Researcher: The target is a bacterial acyl-CoA thioester hydrolase, possibly just one domain of it: MDEAKHKHIHRCTCRVLYGDTDAAGIVYNANYLRYFEIGRTELMREWVCSYRDIERMGIVLPVTECYTRFKAPAFYDDLLVIETTVSELKKLTCRFNYRICRHDPEAERLQLLVKGYSVHASVTREGKLTPLPVDIVEKLQSVLS

The starting design is a 63-residue minibinder: RASPFDLEIRFRLEYDEDNDSGSPKKLHVTVVLGGDRRLESFEAPPDFADAFAEFLEILSRFR

The predicted pose of the binder on its target:
Amino acid sequence: MDEAKHKHIHRCTCRVLYGDTDAAGIVYNANYLRYFEIGRTELMREWVCSYRDIERMGIVLPVTECYTRFKAPAFYDDLLVIETTVSELKKLTCRFNYRICRHDPEAERLQLLVKGYSVHASVTREGKLTPLPVDIVEKLQSVLS
Amino acid sequence: RASPFDLEIRFRLEYDEDNDSGSPKKLHVTVVLGGDRRLESFEAPPDFADAFAEFLEILSRFR
Repeated sequence: MDEAKHKHIHRCTCRVLYGDTDAAGIVYNANYLRYFEIGRTELMREWVCSYRDIERMGIVLPVTECYTRFKAPAFYDDLLVIETTVSELKKLTCRFNYRICRHDPEAERLQLLVKGYSVHASVTREGKLTPLPVDIVEKLQSVLS
Repeated sequence: RASPFDLEIRFRLEYDEDNDSGSPKKLHVTVVLGGDRRLESFEAPPDFADAFAEFLEILSRFR
């Protein structure tokens, strides 16, 4: 059964804006983490539930680990494809993997620019570690890649 | 082979999973540039969001 399953890759797009770039039109490195956030936000909205809904349950999901490998820069007016997966699920944490690619309007394939991951802990608003609700865990498990 | 664009940055918070608060204790940053690896460790702010904000400031130094 698991060998027959396909990888669950969430995809969304983002246009590089002038505000994302330096004077040379190159995206500031910190803005790739914002692109990661866009990707996981839309993944969760579509496949699990929105972060807003999770917060209404009294739970926040702060970043406890983040890795970024910058292989090539993005430029102003690039169309980025953000590929996001749920790669690991533990009692108190979940992990997302990311690939940020440039879409060439004339090319058949995407060019990988940046890859990475983030790990998130499940905590109450008071800062106490707490497991995610069972229904959220079940949805994350169903798209685990 | 080293590349001026082949930069890796890793952020990791050390926090006590056995404690009721779970407050961050240390913030670890690993940077790999041109094959050169550095690890720096800092006292973490007690709030997860503030700790991540401190990391974003460090990351901004790499353009």

Where does it sit?

Modeller: Its first strand pairs with the target strand running from T64 to F70, while its helix lies against a neighbouring patch that includes target L33 and V63. All the structures and binding effects discussed here are computed predictions rather than measurements.

Researcher: Take F to L at position 11. On the binder strand, F11 touches target V63 through C66 and shares a backbone hydrogen bond with C66. What affinity change is expected?

Modeller: An increase, so this candidate becomes the working design. L11 keeps only the backbone bond, but the binder helix gains contacts: F48 with target L129, and A51 and F55 with target V63. The smaller side chain may let the helix settle closer.

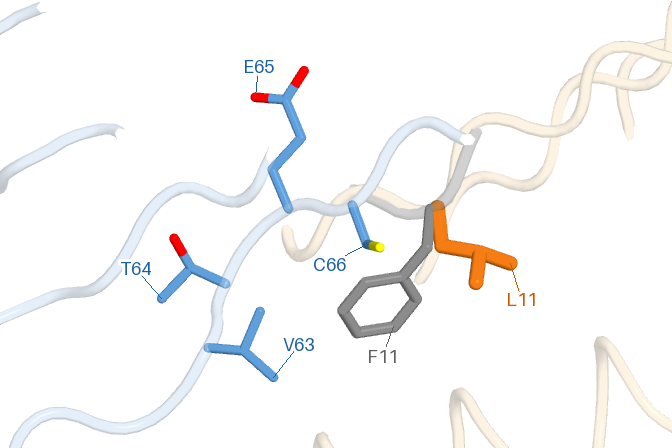
F to L at position 11, with the old side chain gray, the new one orange and target V63 through C66 blue. Each close-up shows one of several predicted models, with close polar atoms joined by dashes; the description keeps to bonds found in a majority of the models.

Researcher: Binder L13 rests against target T64 and pairs with its backbone. With L to R at position 13, which way does predicted binding move?

Modeller: Sharply downward, so L13 stays. The candidate cannot be placed reliably on the target. A long, charged side chain probably fits poorly where leucine packs.

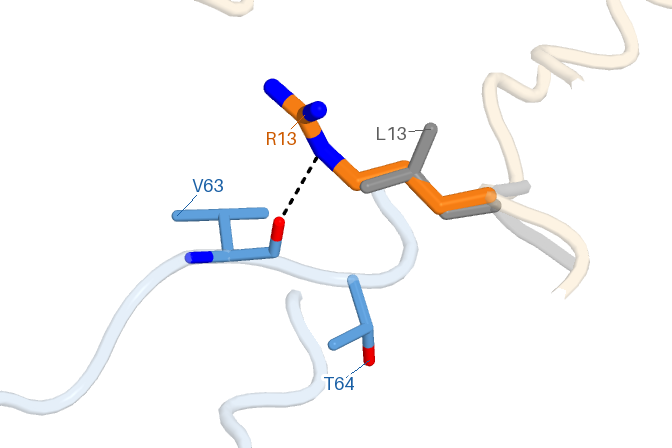
L to R at position 13, beside target V63 and T64.

Researcher: On the binder strand, E8 hydrogen-bonds to target Y67 and lies against Y67 and R69. Does E to D at position 8 leave affinity intact?

Modeller: Yes, predicted affinity holds. D8 keeps those contacts and adds a salt bridge to target R69, with no evident benefit. The working design keeps E8.

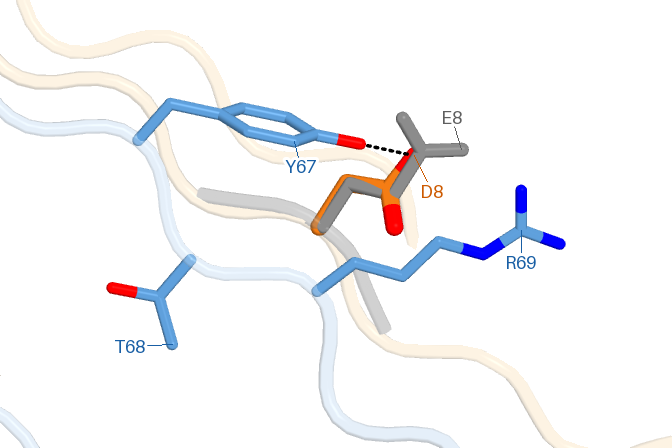
E to D at position 8, with target Y67, T68 and R69.

Researcher: Binder L7 meets target F70 through packing and a backbone hydrogen bond. Does L to E at position 7 strengthen or weaken the complex?

Modeller: It is predicted to weaken it, so L7 remains. E7 keeps both interactions and binder R10 gains target Y67, but binder F48 and A51 lose target L129 and V63, respectively. A carboxylate is likely a poorer neighbour for an aromatic ring.

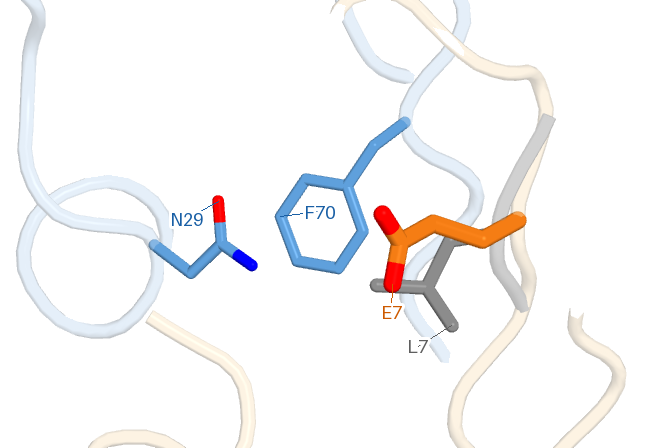
L to E at position 7, near target N29 and F70.

Researcher: In the binder helix, A51 touches target V63. With A to Y at position 51, does the binder become less sticky?

Modeller: Yes, much less in the prediction, and the edit is dropped. Y51 touches target V63 and T64 and hydrogen-bonds to the T64 backbone, while binder F55 loses T64. The large ring may crowd its neighbour out.

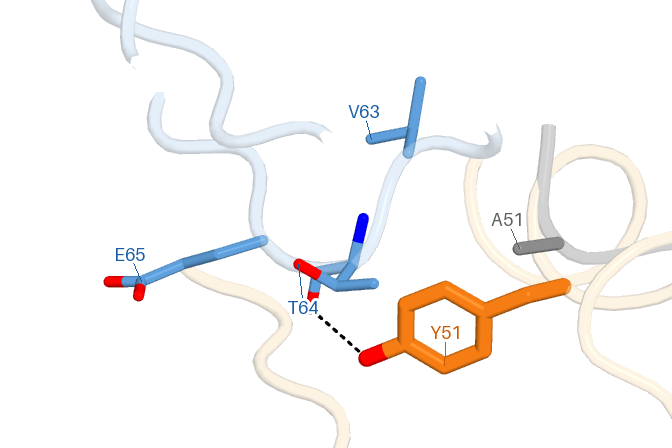
A to Y at position 51, with target V63, T64 and E65.

Researcher: One candidate combines L to Q at position 7 with F to Y at position 55. Binder L7 touches target F70, and binder F55 lies across target V63 through C66. How is affinity expected to change?

Modeller: It decreases, so neither edit is kept. Q7 preserves the F70 contacts. Y55 hydrogen-bonds to the backbone of target V63 and T64 but packs only against V63, which binder A51 loses. Added polarity at either position could be responsible.

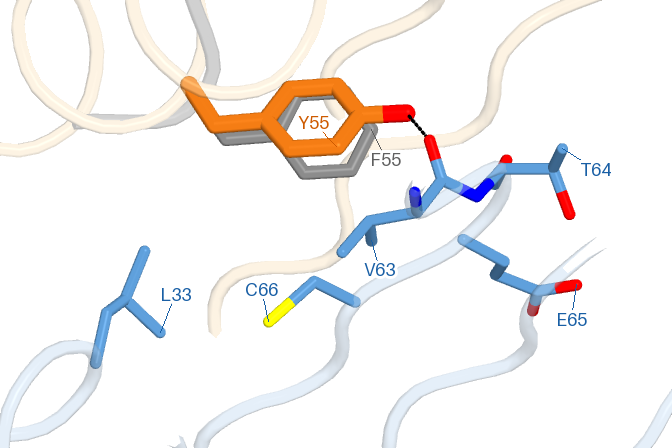
F to Y at position 55, with target L33 and V63 through C66.

Researcher: Back at binder A51, against target V63, in which direction does A to V at position 51 move binding?

Modeller: Neither way, by the prediction, so alanine stays. V51 still touches V63, though binder F5 and F48 lose target P73 and L129, respectively. There seems to be room for valine, but not for tyrosine.

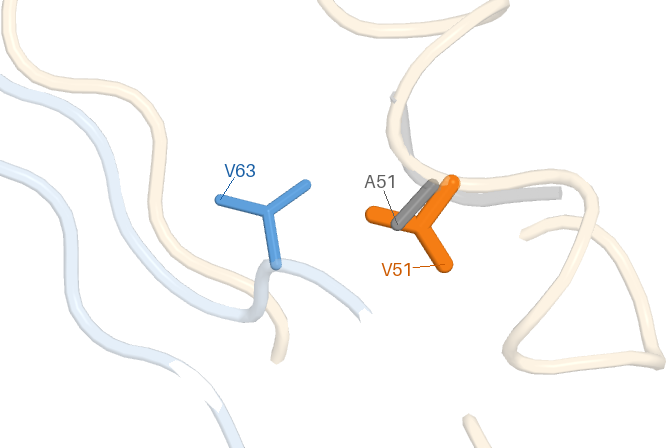
A to V at position 51, beside target V63.

Researcher: Consider E to N at position 8 with L to F at position 11. Binder E8 contacts target Y67 and R69, and binder L11 pairs with target C66. Is affinity preserved?

Modeller: No, computed affinity drops, and the working design stands. N8 keeps its predecessor's contacts. F11 again packs along target V63 through C66, while binder F48, A51 and F52 lose contacts. Undoing the earlier leucine edit is the likely cause, although N8 may contribute.

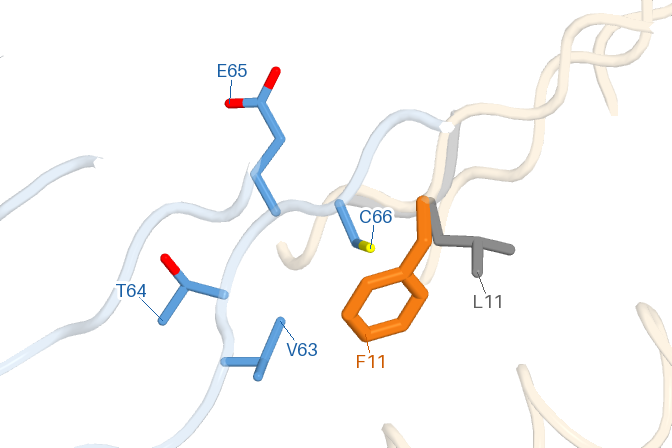
L to F at position 11, with target V63 through C66.

Researcher: Binder L11's only steady contact is that backbone bond to target C66. Does L to K at position 11 make the complex stronger or weaker?

Modeller: Far weaker in the prediction, with no trustworthy bound arrangement, so L11 stays. This side chain probably faces the greasy space between strand and helix, where burying a charge is costly.

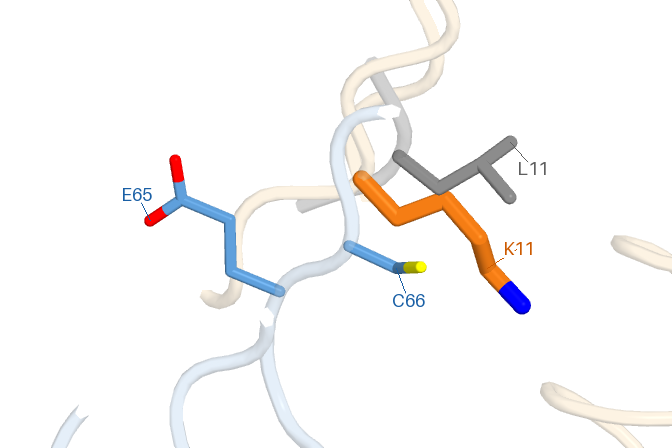
L to K at position 11, with the variant laid onto the earlier design's pose beside target E65 and C66.

Researcher: Now L to V at position 59 with R to Q at position 63. Binder L59, in the helix, touches target A30 and L33, and the binder's terminal R63 shares a backbone bond with target N29. Does the binder lose stickiness?

Modeller: No, it is predicted to become stickier, and both edits enter the working design. V59 touches target N29 as well as A30 and L33. Q63 lies against target Y28 and hydrogen-bonds to the N29 backbone. Smaller side chains may fit this corner better, but neither edit can be credited alone.

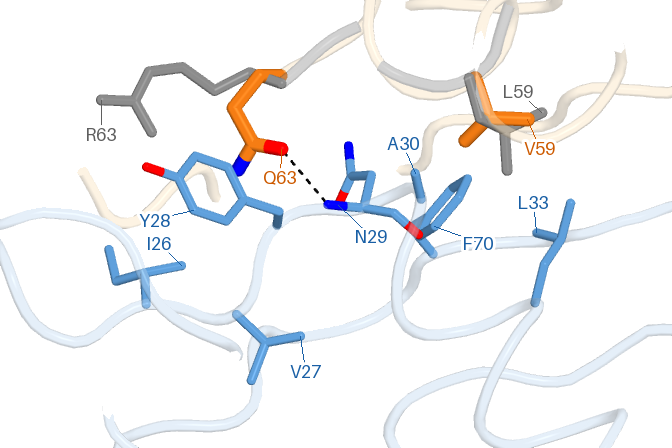
L to V at position 59 and R to Q at position 63, with target residues including Y28, N29, A30 and L33.

Researcher: In the binder's loops, P4 has no steady target contact and F62 hydrogen-bonds through its backbone to target N29. What affinity change is expected from P to Y at position 4 with F to Y at position 62?

Modeller: None to speak of, and neither is adopted. Y4 only grazes target N29 and F70, and binder F52 loses target E37. Y62 keeps the backbone bond, which needs no particular ring.

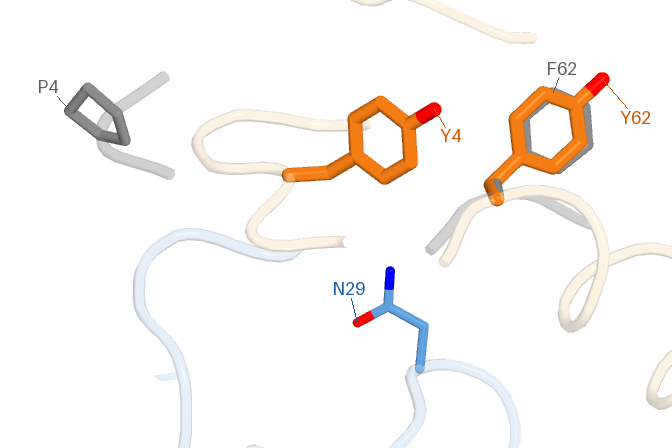
F to Y at position 62 and P to Y at position 4, with target N29.

Researcher: Pair P to Y at position 4 with F to Y at position 52. Binder P4 lacks a steady partner, while F52 in the helix touches target L33, E37 and V63. Which way does binding go?

Modeller: Modelled binding stays level, so the working design is unchanged. Y4 finds no lasting contact. Y52 trades packing against target L33 for hydrogen bonds to its backbone and to E37, still touching E37 and V63. Those bonds may just repay the cost of burying a hydroxyl.

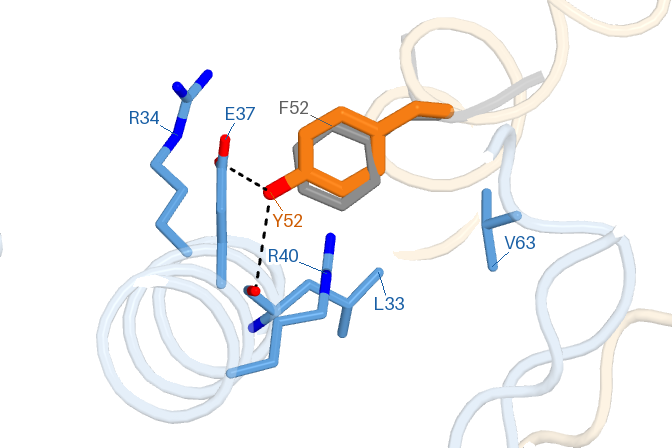
F to Y at position 52, with target L33, R34, E37, R40 and V63.

Researcher: Binder R10 forms a salt bridge with target E65 and a hydrogen bond with Y117. Binder L56 touches target A30, L33 and R34. Does affinity survive R to L at position 10 with L to A at position 56?

Modeller: Yes, it is predicted to be intact, though neither edit is carried forward. L10 lies against target E65 and Y67, A56 only brushes target A30 and L33, and binder F52 loses target E37. New strand packing may offset the losses, or the old contacts may matter little.

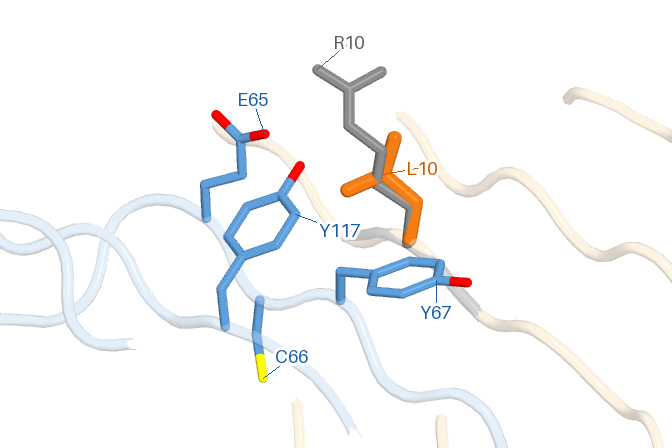
R to L at position 10, with target E65, C66, Y67 and Y117.

Researcher: Does P to Y at position 4 alone, where proline makes no steady contact, strengthen or weaken the complex?

Modeller: Neither, in the prediction, so P4 stays. Y4 merely skims target F70, probably too lightly to matter.

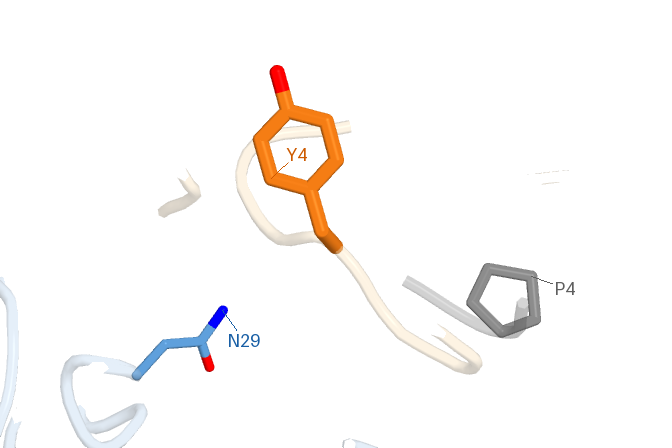
P to Y at position 4, with the old binder laid onto the new pose near target N29.

Researcher: In the binder's loops, D6 forms a salt bridge with target R69, and E17 touches target L92. With D to N at position 6 and E to K at position 17, is the binder less sticky?

Modeller: No, it is modelled as equally sticky, and the working design stands. N6 hydrogen-bonds to target R69 and rests against it, while K17 grazes target L92 and L129. A neutral polar partner for R69 seems adequate in this combination.

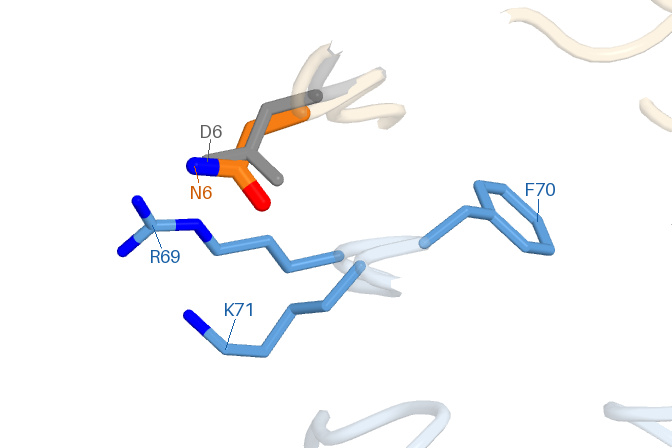
D to N at position 6, with target R69, F70 and K71.

Researcher: Binder E17 touches target L92, and binder F55 spans target V63 through C66. What is expected of affinity with E to P at position 17 and F to I at position 55?

Modeller: A large decrease, so both are dropped. Neither new residue holds a steady contact, and the binder shifts. Its E8, F48 and F52 find new contacts, but its Y15, F48 and A51 lose target L129, P62 and V63, respectively. Isoleucine may lack the ring's reach, or proline may distort the loop.

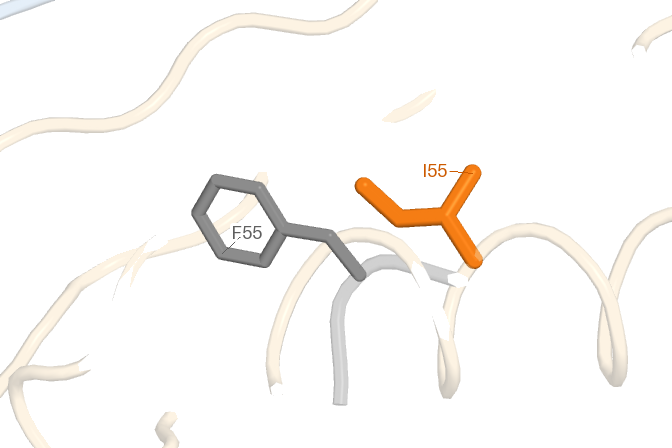
F to I at position 55, with the old binder laid onto the new pose and no target residue close enough to draw.

Researcher: Binder L13 still packs and pairs with target T64. In which direction does L to A at position 13 take binding?

Modeller: Steeply downward in the prediction, so leucine stays. A13 keeps both interactions, so the local contacts don't explain it. Elsewhere, binder I9, Y15 and E17 lose packing, while binder D20, G22 and D50 gain contacts. Leucine's nonpolar bulk may support the surrounding interface.

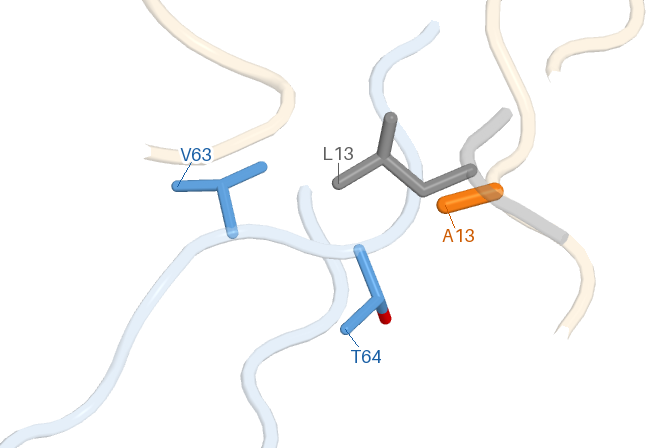
L to A at position 13, beside target V63 and T64.

Researcher: Binder F62 bonds through its backbone to target N29. Does F to Y at position 62 alone leave affinity intact?

Modeller: Yes, computed affinity is about the same, and F62 is retained. Y62 makes the same bond, and its hydroxyl apparently adds nothing.

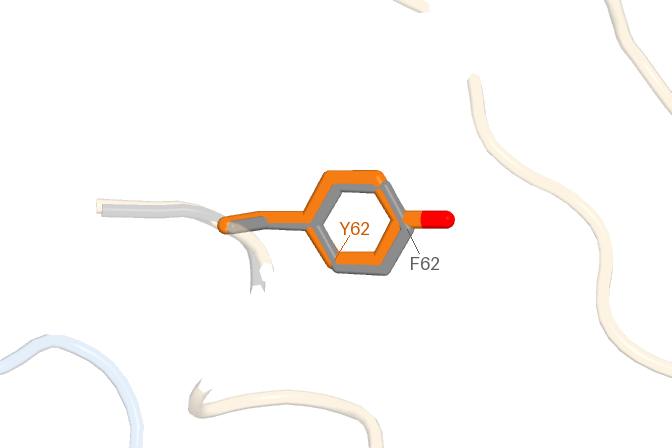
F to Y at position 62, with no target residue close enough to draw.

Researcher: Which design comes out best overall?

Modeller: The one carrying F to L at position 11, L to V at position 59 and R to Q at position 63. It is predicted to bind far better than the start, with a confidently modelled interface. Its sequence is: RASPFDLEIRLRLEYDEDNDSGSPKKLHVTVVLGGDRRLESFEAPPDFADAFAEFLEIVSRFQ

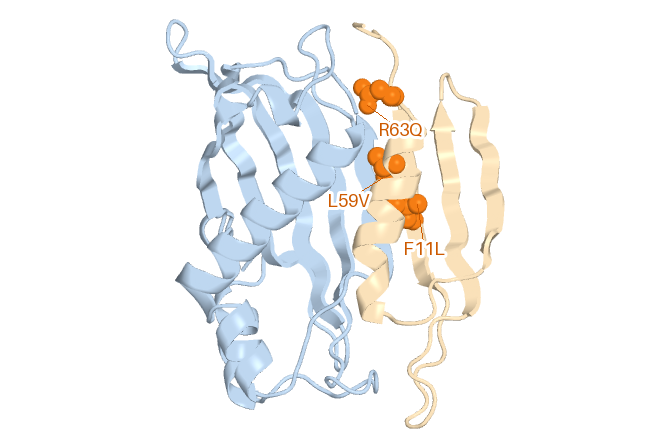
The whole final complex, with the target pale blue, the binder pale orange and side chains that differ from the start as orange spheres.

Researcher: What does this target want from a binder?

Modeller: The predictions favor a strand whose positions 7, 9, 11 and 13 pair with the backbone of target F70, T68, C66 and T64. Leucine does best among the residues tried at 7, 11 and 13.

They also favor a nonpolar helix face over target L33 and V63, with a small residue at binder position 51 and aromatic rings at 48, 52 and 55, though 48 is never varied and 52 and 55 change only alongside other edits. Binder V59 and Q63 are favored as a pair near target Y28 and N29. Binder positions 4, 6, 8, 10, 56 and 62 appear more forgiving.

The predictions argue against glutamate at 7, lysine or phenylalanine at 11, arginine or alanine at 13, tyrosine at 51 and, less certainly, replacing binder F55. Well-sized nonpolar side chains seem to matter more here than extra hydrogen bonds or salt bridges.